# Mutations in a nanobody modelled against a DUF2849 domain-containing protein

The target was a DUF2849 domain-containing protein from Enhygromyxa salina.

Target sequence: MKLWIITGSATESGAPIYLQTNNRWTHKLSAGHPIASEAERQSLLDAAKAQQRKVCDPYWIEVRRAELGHLAPVSLREKIRAEGPTISLVSTPFSSTTPASRPAAASA

Starting nanobody, numbered sequentially along the chain: QVQLVETGGGLVQPGGSLRLSCTASGFTIDDEAMTWYRQAPGKQRELVAVIGDDSSYTNYTDSVRGRFTISRDNTKNMVYLQMNSLKPEDTAVYYCNVALSDSWGQGTQVTVSS

Structure prediction before any mutation:
Amino acid sequence: MKLWIITGSATESGAPIYLQTNNRWTHKLSAGHPIASEAERQSLLDAAKAQQRKVCDPYWIEVRRAELGHLAPVSLREKIRAEGPTISLVSTPFSSTTPASRPAAASA
Amino acid sequence: QVQLVETGGGLVQPGGSLRLSCTASGFTIDDEAMTWYRQAPGKQRELVAVIGDDSSYTNYTDSVRGRFTISRDNTKNMVYLQMNSLKPEDTAVYYCNVALSDSWGQGTQVTVSS
Repeated sequence: MKLWIITGSATESGAPIYLQTNNRWTHKLSAGHPIASEAERQSLLDAAKAQQRKVCDPYWIEVRRAELGHLAPVSLREKIRAEGPTISLVSTPFSSTTPASRPAAASA
Repeated sequence: QVQLVETGGGLVQPGGSLRLSCTASGFTIDDEAMTWYRQAPGKQRELVAVIGDDSSYTNYTDSVRGRFTISRDNTKNMVYLQMNSLKPEDTAVYYCNVALSDSWGQGTQVTVSS
């Protein structure tokens, strides 16, 4: 029943990114690759930590499948992080909006 | 074509050593984190070792830590796995890959048996 996804900050931009299959990263949490095994979760995290030029501070978060099968984070913090600023009453000092925020390298 | 080709497998007695090589073609490994996985008969493929893309970061699964060493030679576009103190439970097909890739080559068979 529990599902997870690997996330982190894009090294070039600081923007949230989410691991997909085949060495791809996406800015959309709902398009991430769900993980159902704790062993696989750990292996993918270990591999992501080695990609220091692509992702900074990778970690896993719990997700669930919403009604239409889309992935949604369990925690409110991660929902806000994935959707970007939604309730900032004061402009944030940072926004990770630079063009250097790119997906992971394309597959062959 | 992007390819990774594993070589260096074979039959070895317990306590022996082997060095696996992984040759990349069609791309350079310079900016890639690289991995070795293995798959024993009847088991799922498991991560064995990883080496980082821009640092001396390495990590190993617990069962091989202290016995196996991953290394890379970017000038030759190669990754290596030095396997020492081999045990029968290390018997598997070993695969090299770019970290987090799901595109697998044929691998190289390592058999540790008396």

All structures and binding outcomes described here were predicted by computation, and none was measured in an assay.

(1) D53S+D54V changed CDR2 of the starting nanobody, which served as the first reference. Asp53 had lain against target residues Gln51 to Arg53, hydrogen-bonding to the backbone of Ala50, Gln52 and Arg53, whereas Asp54 only grazed this loop. The design was strongly disfavored by the calculation and could not be placed reliably on the target. Serine may have been too short to reach the loop backbone, but the two mutations were not separated.

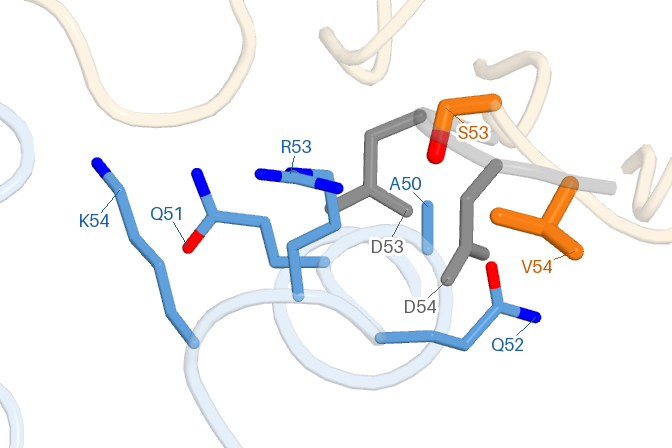
D53S+D54V near target Ala50 to Lys54, with old side chains in gray, new ones in orange and target residues in blue. The close-ups each come from a single predicted structure, whose polar contacts are dashed; some don't hold up in repeat predictions, and the text doesn't count them.

(2) D53S+L100Y combined the same CDR2 mutation with one in CDR3. Leu100 had nestled among target Leu19, Asn23, Trp25, Leu44, Ala47, Ala48 and Gln51, with a main-chain hydrogen bond to Asn23. Predicted binding was far weaker, and no dependable complex emerged. Both a polar anchor and a hydrophobic one had been altered, so either could have been responsible.

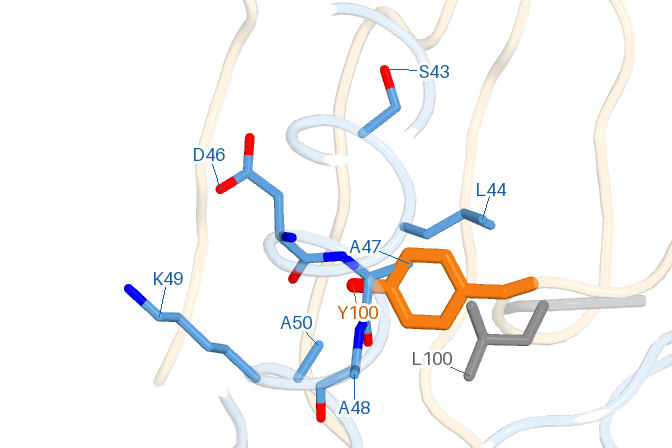
L100Y, with the variant overlaid on the earlier pose, and target Ser43, Leu44 and Asp46 to Ala50.

(3) D53E lengthened by one methylene the acidic side chain that met the target's Gln51 to Arg53 loop. The modelled interface improved, and this design became the reference. Glu53 kept the hydrogen bonds to the backbone of target Gln52 and Arg53 but gave up the main-chain bond to Ala50, against which binder Val50 now rested. The extra reach probably let the carboxylate hold the loop while the rest of CDR2 settled more comfortably.

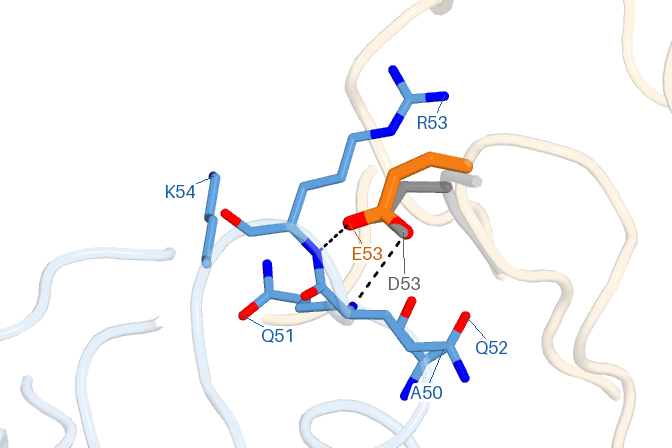
D53E beside target Ala50, Gln51, Gln52, Arg53 and Lys54.

(4) L100Y alone replaced the leucine lodged between target Leu19, Trp25 and the helix bearing Leu44 and Ala47. The mutation was predicted to be severely damaging. The binder's position became uncertain, so no new contacts could be assigned. A rigid ring ending in a hydroxyl was probably too large and too polar for this mostly hydrophobic recess.

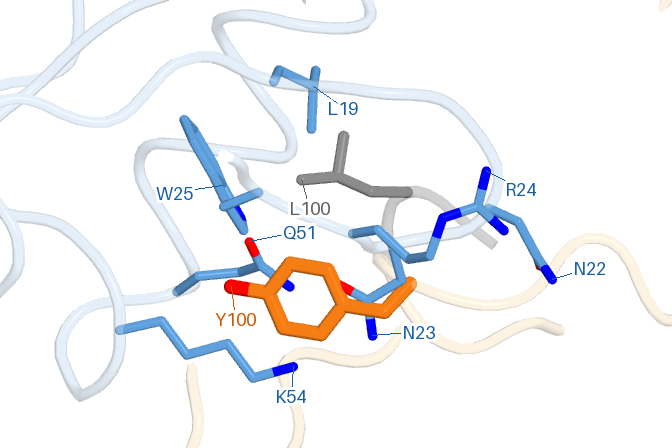
L100Y overlaid on the earlier pose, among target Leu19, Asn22 to Trp25, Gln51 and Lys54.

(5) D54Q put a longer, neutral amide in place of an aspartate that only brushed target Arg53. Predicted binding was weaker, and the reference was retained. Gln54 remained just as peripheral, so the contacts did not explain the loss.

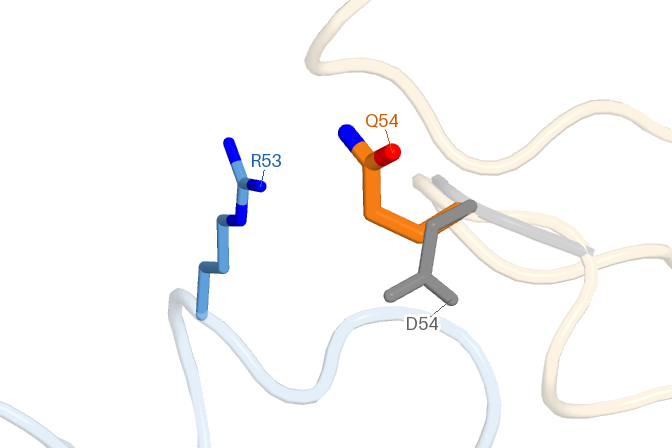
D54Q near target Arg53, with the old binder overlaid on the new pose.

(6) D54V+A99Q altered two lightly engaged residues, Asp54 near target Arg53 and Ala99 near target Asn23, Ala47 and Gln51. The calculation favored the pair, and both were carried forward. The binder shifted, bringing Gln99 against target Leu19, Leu44 and Ala47, with main-chain hydrogen bonds to Asn22 and Asn23. Leu100 left target Asn23 and Trp25 for a site bounded by Leu19, Thr21, His33 and Leu44, while binder Ala33, Tyr57 and Val98 gained contacts. Val54 stayed marginal, which suggested that the new fit of CDR3 drove the gain, although neither mutation was examined alone.

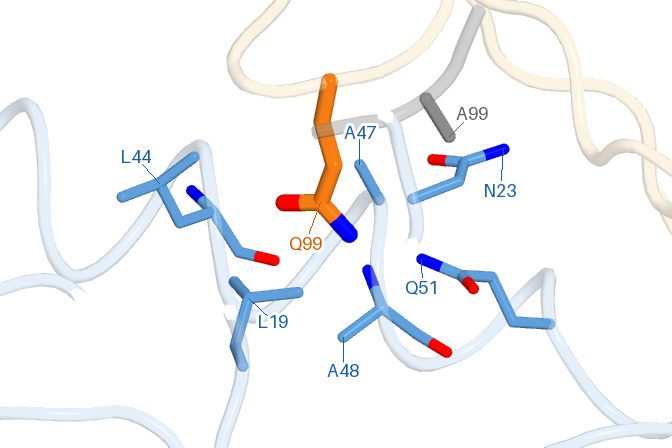
A99Q among target Leu19, Asn23, Leu44, Ala47, Ala48 and Gln51, with the old binder overlaid on the new pose.

(7) D31Q neutralized a CDR1 aspartate that formed a salt bridge with target Arg53. The mutation was predicted to be tolerated, without benefit, and the reference kept Asp31. Gln31 hydrogen-bonded to the same arginine, so a neutral polar partner apparently served about as well as a charged one.

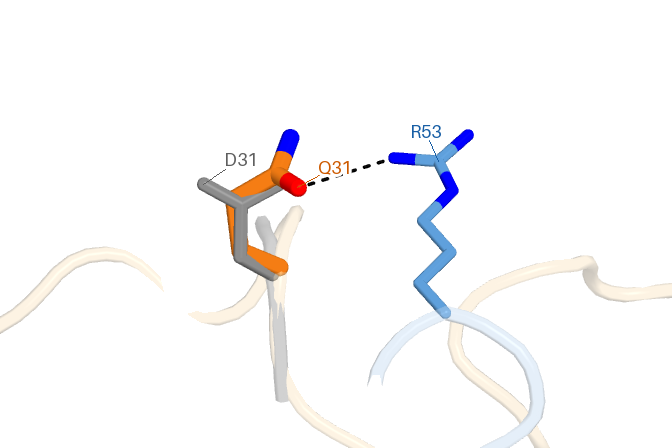
D31Q beside target Arg53.

(8) Y57R+L100T changed Tyr57, which lay across target Lys49, Ala50 and Gln52, and Leu100, which contacted target Leu19, Thr21, His33 and Leu44. The modelled interface deteriorated sharply, leaving no well-defined binding mode. Arginine may have been repelled by target Lys49, and the small, polar threonine may have underfilled the leucine's site, but their contributions could not be distinguished.

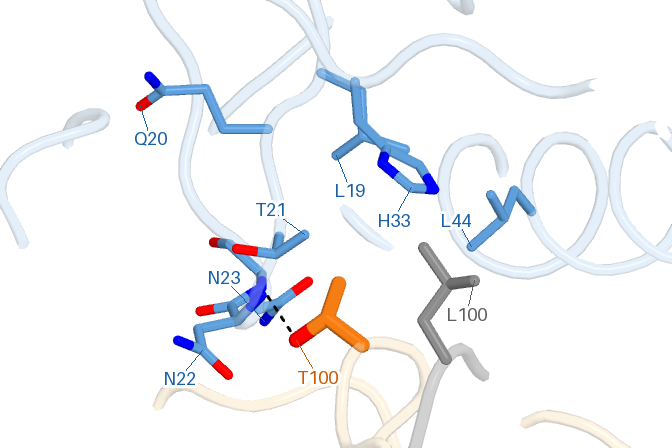
L100T with target Leu19 to Asn23, His33 and Leu44.

(9) V98L enlarged a CDR3 side chain resting against target Asn22 and Asn23. Predicted binding was essentially unchanged, and the reference stood. Leu98 touched the same asparagines. Binder Gln99 gained hydrogen bonds to target Gln51 and the backbone of Leu44 and Ala48, while binder Asp102 lost its bonds to target Asn22, and these changes may have offset each other.

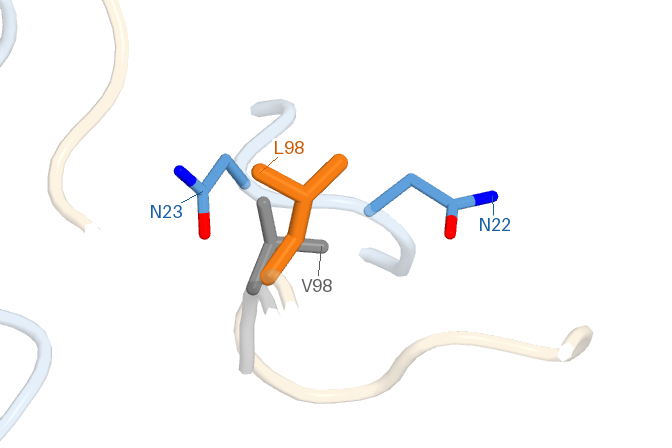
V98L beside target Asn22 and Asn23.

(10) T35I+V98L paired that leucine substitution with a mutation of Thr35, which scarcely reached target Ala47. The combination was predicted to be advantageous and became the reference. Ile35 now sat against Ala47, and Leu98 stayed on the two target asparagines. Binder Ser101 gained a hydrogen bond to target Asn22, while framework Leu47 lost contact with target Ser43. Because V98L alone had been neutral, the gain probably came from isoleucine covering the alanine's methyl group, possibly with help from Leu98.

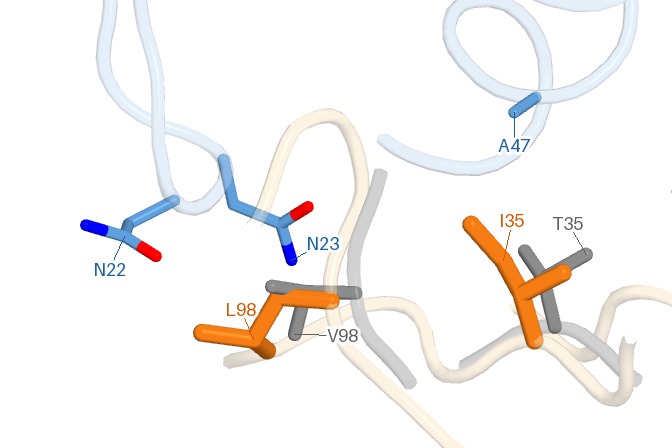
T35I+V98L with target Asn22, Asn23 and Ala47.

(11) L100W introduced an indole where leucine met target Leu19, Thr21, His33 and Leu44. The calculation strongly disfavored it. Trp100 kept those partners and the main-chain bond to target Asn22, and it also reached the target's Ile35. However, binder Ile35 and Leu47 came away from target Ala47, and binder Val50 moved from target Ala50 to Ala47. The bulky ring probably disturbed the binder's seating on the helix, which new hydrogen bonds from binder Tyr57 and Asn59 to target Asp46 did not make good.

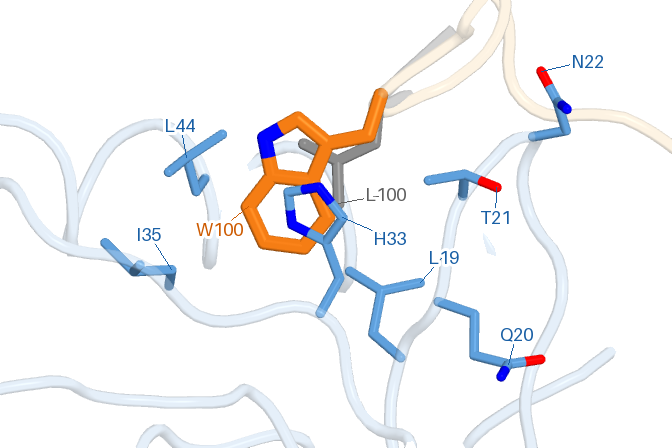
L100W among target Leu19 to Asn22, His33, Ile35 and Leu44.

(12) Y57F+Q99I removed the polar groups of two side chains. Tyr57 had covered target Lys49, Ala50 and Gln52, and Gln99 had contacted target Leu19, Leu44 and Ala47 while hydrogen-bonding to Gln51 and the Leu44 backbone. The modelled interface deteriorated. Phe57 no longer reached Gln52, and binder Ala33 parted from target Gln51. Ile99 preserved the main-chain bonds to target Asn22 and Asn23 but could not replace those of the amide. Either missing polar group, or the branched shape of isoleucine, could have accounted for the decline.

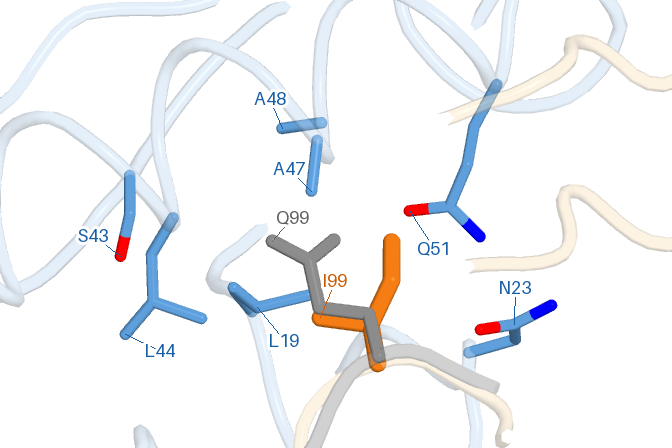
Q99I among target Leu19, Asn23, Ser43, Leu44, Ala47, Ala48 and Gln51.

(13) E53L+L100I replaced the glutamate bonded to the backbone of target Gln52 and Arg53, together with the leucine beside target Leu19 and Leu44. Predicted binding was much weaker. Leu53 touched only Arg53 and made no hydrogen bonds, and binder Tyr57 lost target Gln52, whereas Ile100 retained all the leucine's partners. Loss of the carboxylate was therefore the likelier cause, although a cost from isoleucine could not be excluded.

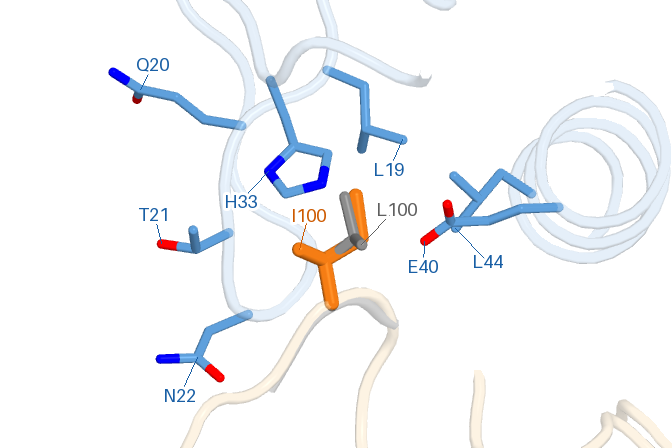
L100I with target Leu19 to Asn22, His33, Glu40 and Leu44.

(14) Y57D+D102W exchanged the tyrosine lying over target Lys49, Ala50 and Gln52 and an aspartate at the fringe of target Asn22. The pair was predicted to be highly damaging, and the complex could not be modelled with confidence. Removing the aromatic cover from the helix end and crowding the Asn22 loop with tryptophan were both plausible causes.

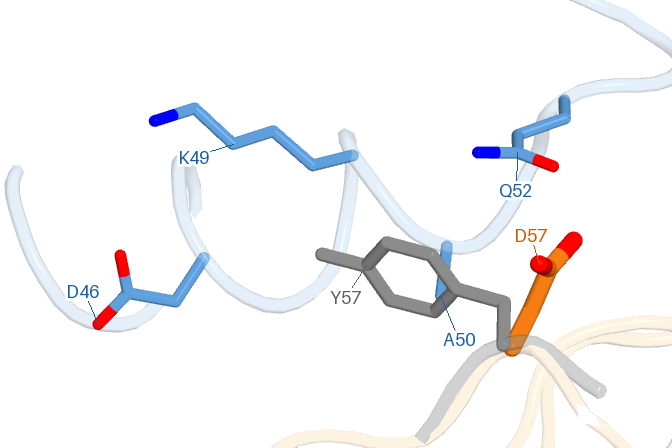
Y57D overlaid on the earlier pose, near target Asp46, Lys49, Ala50 and Gln52.

(15) V50S+L98Y altered Val50, which rested on target Ala50, and Leu98, which leaned against target Asn22 and Asn23. The modelled interface deteriorated markedly. Ser50 made only glancing contact with target Asp46 and Ala50. Tyr98 still met both asparagines, but binder Gln99 and Ser101 lost their hydrogen bonds to Asn22. The design thus appeared to loosen both a nonpolar contact on the helix and the pairing with the loop.

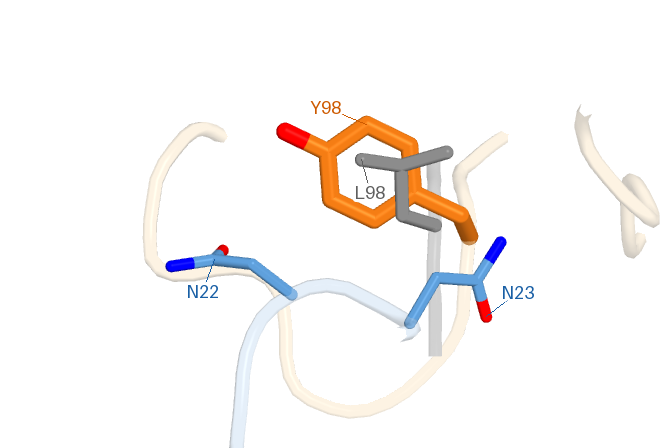
L98Y beside target Asn22 and Asn23.

(16) G52N+S101T added a side chain at Gly52, which skimmed target Ala50, and a methyl group at Ser101, which hydrogen-bonded to target Asn22. The design was disfavored by the calculation. Thr101 kept its bond, and Asn52 contacted Ala50 and bonded to target Gln52. Neighboring binder Glu53, however, lost its contact with target Gln51 and its bond to the Gln52 backbone. The asparagine may have displaced a more valuable interaction than it supplied.

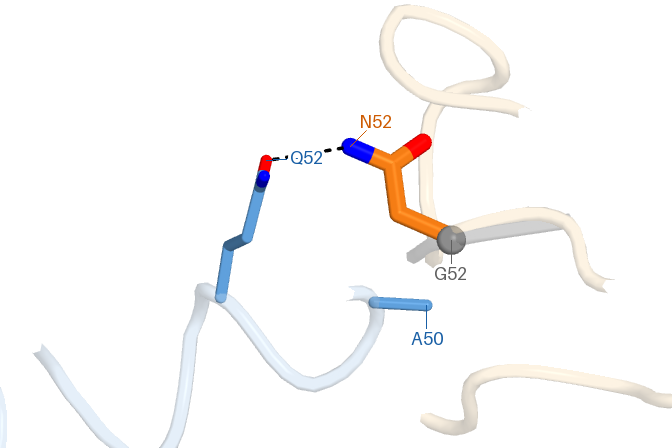
G52N beside target Ala50 and Gln52.

(17) Q99S shortened the side chain that lay against target Leu19, Leu44 and Ala47 and bonded to Gln51. Predicted binding was about the same, and the reference kept Gln99. Ser99 gave up those contacts but retained the main-chain bonds to target Asn22 and Asn23 and added a hydrogen bond to Asn23. Backbone pairing therefore seemed to matter more here than side-chain size, with the new bond perhaps compensating for lost packing.

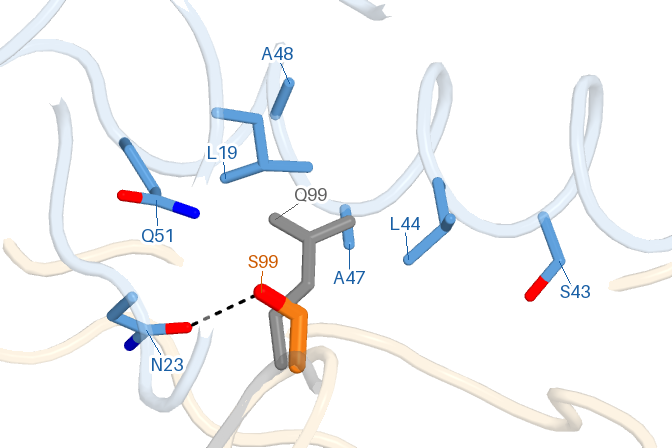
Q99S with target Leu19, Asn23, Ser43, Leu44, Ala47, Ala48 and Gln51.

(18) G52F+Q99I placed hydrophobic residues at the glycine next to target Ala50 and the glutamine between target Leu19 and the helix. Predicted binding was far weaker, and no trustworthy arrangement of the two proteins was obtained. A phenyl ring probably found no room where CDR2 approached the helix so closely, although Ile99 may also have contributed.

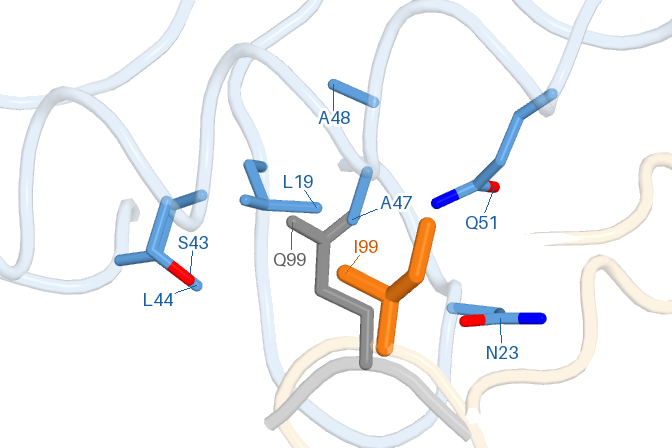
Q99I overlaid on the earlier pose, with target Leu19, Asn23, Leu44, Ala47 and Gln51 among the residues drawn.

The best design overall was design 10, which carried T35I+D53E+D54V+V98L+A99Q. Its predicted binding was far stronger than that of the starting nanobody, and its interface was modelled with confidence.

Final sequence: QVQLVETGGGLVQPGGSLRLSCTASGFTIDDEAMIWYRQAPGKQRELVAVIGEVSSYTNYTDSVRGRFTISRDNTKNMVYLQMNSLKPEDTAVYYCNLQLSDSWGQGTQVTVSS

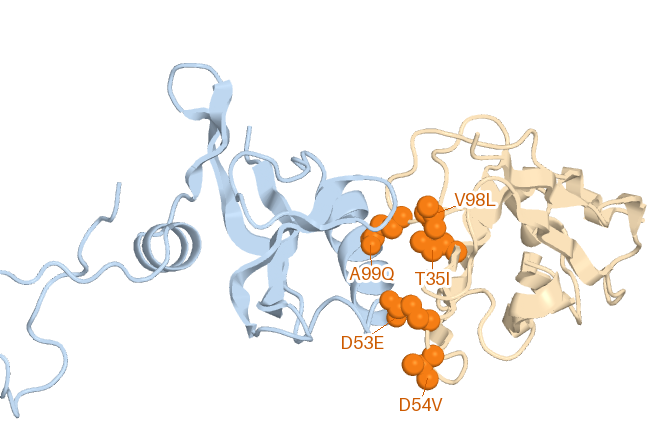
The whole final complex, with the target in pale blue, the binder in pale orange and side chains that differ from the start as orange spheres.

The predictions favored a binder that covered the target helix with nonpolar side chains and hydrogen-bonded to the neighboring loops. In CDR3, the backbone of residues 99 and 100 paired with the target's Asn22 and Asn23 loop, supported by Ser101. Position 98 accepted valine or leucine, position 99 suited a polar glutamine or serine, and position 100 was best served by leucine against target Leu19 and Leu44. Along the helix, binder Ile35, Leu47, Val50 and Ala33 covered target Ala47 and Ala50, with Tyr57 over the helix end. At the following loop, glutamate was preferred at binder position 53 to engage the backbone of target Gln52 and Arg53. Binder Asp31 and Glu32 formed salt bridges with target Arg53 and Lys54, respectively, although glutamine sufficed at position 31.

The calculations argued most directly against aromatic residues at binder position 100, and also disfavored glutamine in place of Asp54. With less certainty, because the evidence came from paired mutations, they disfavored removing the carboxylate at 53, adding a side chain at Gly52, replacing Val50 or Tyr57, and placing tyrosine at 98 or isoleucine at 99.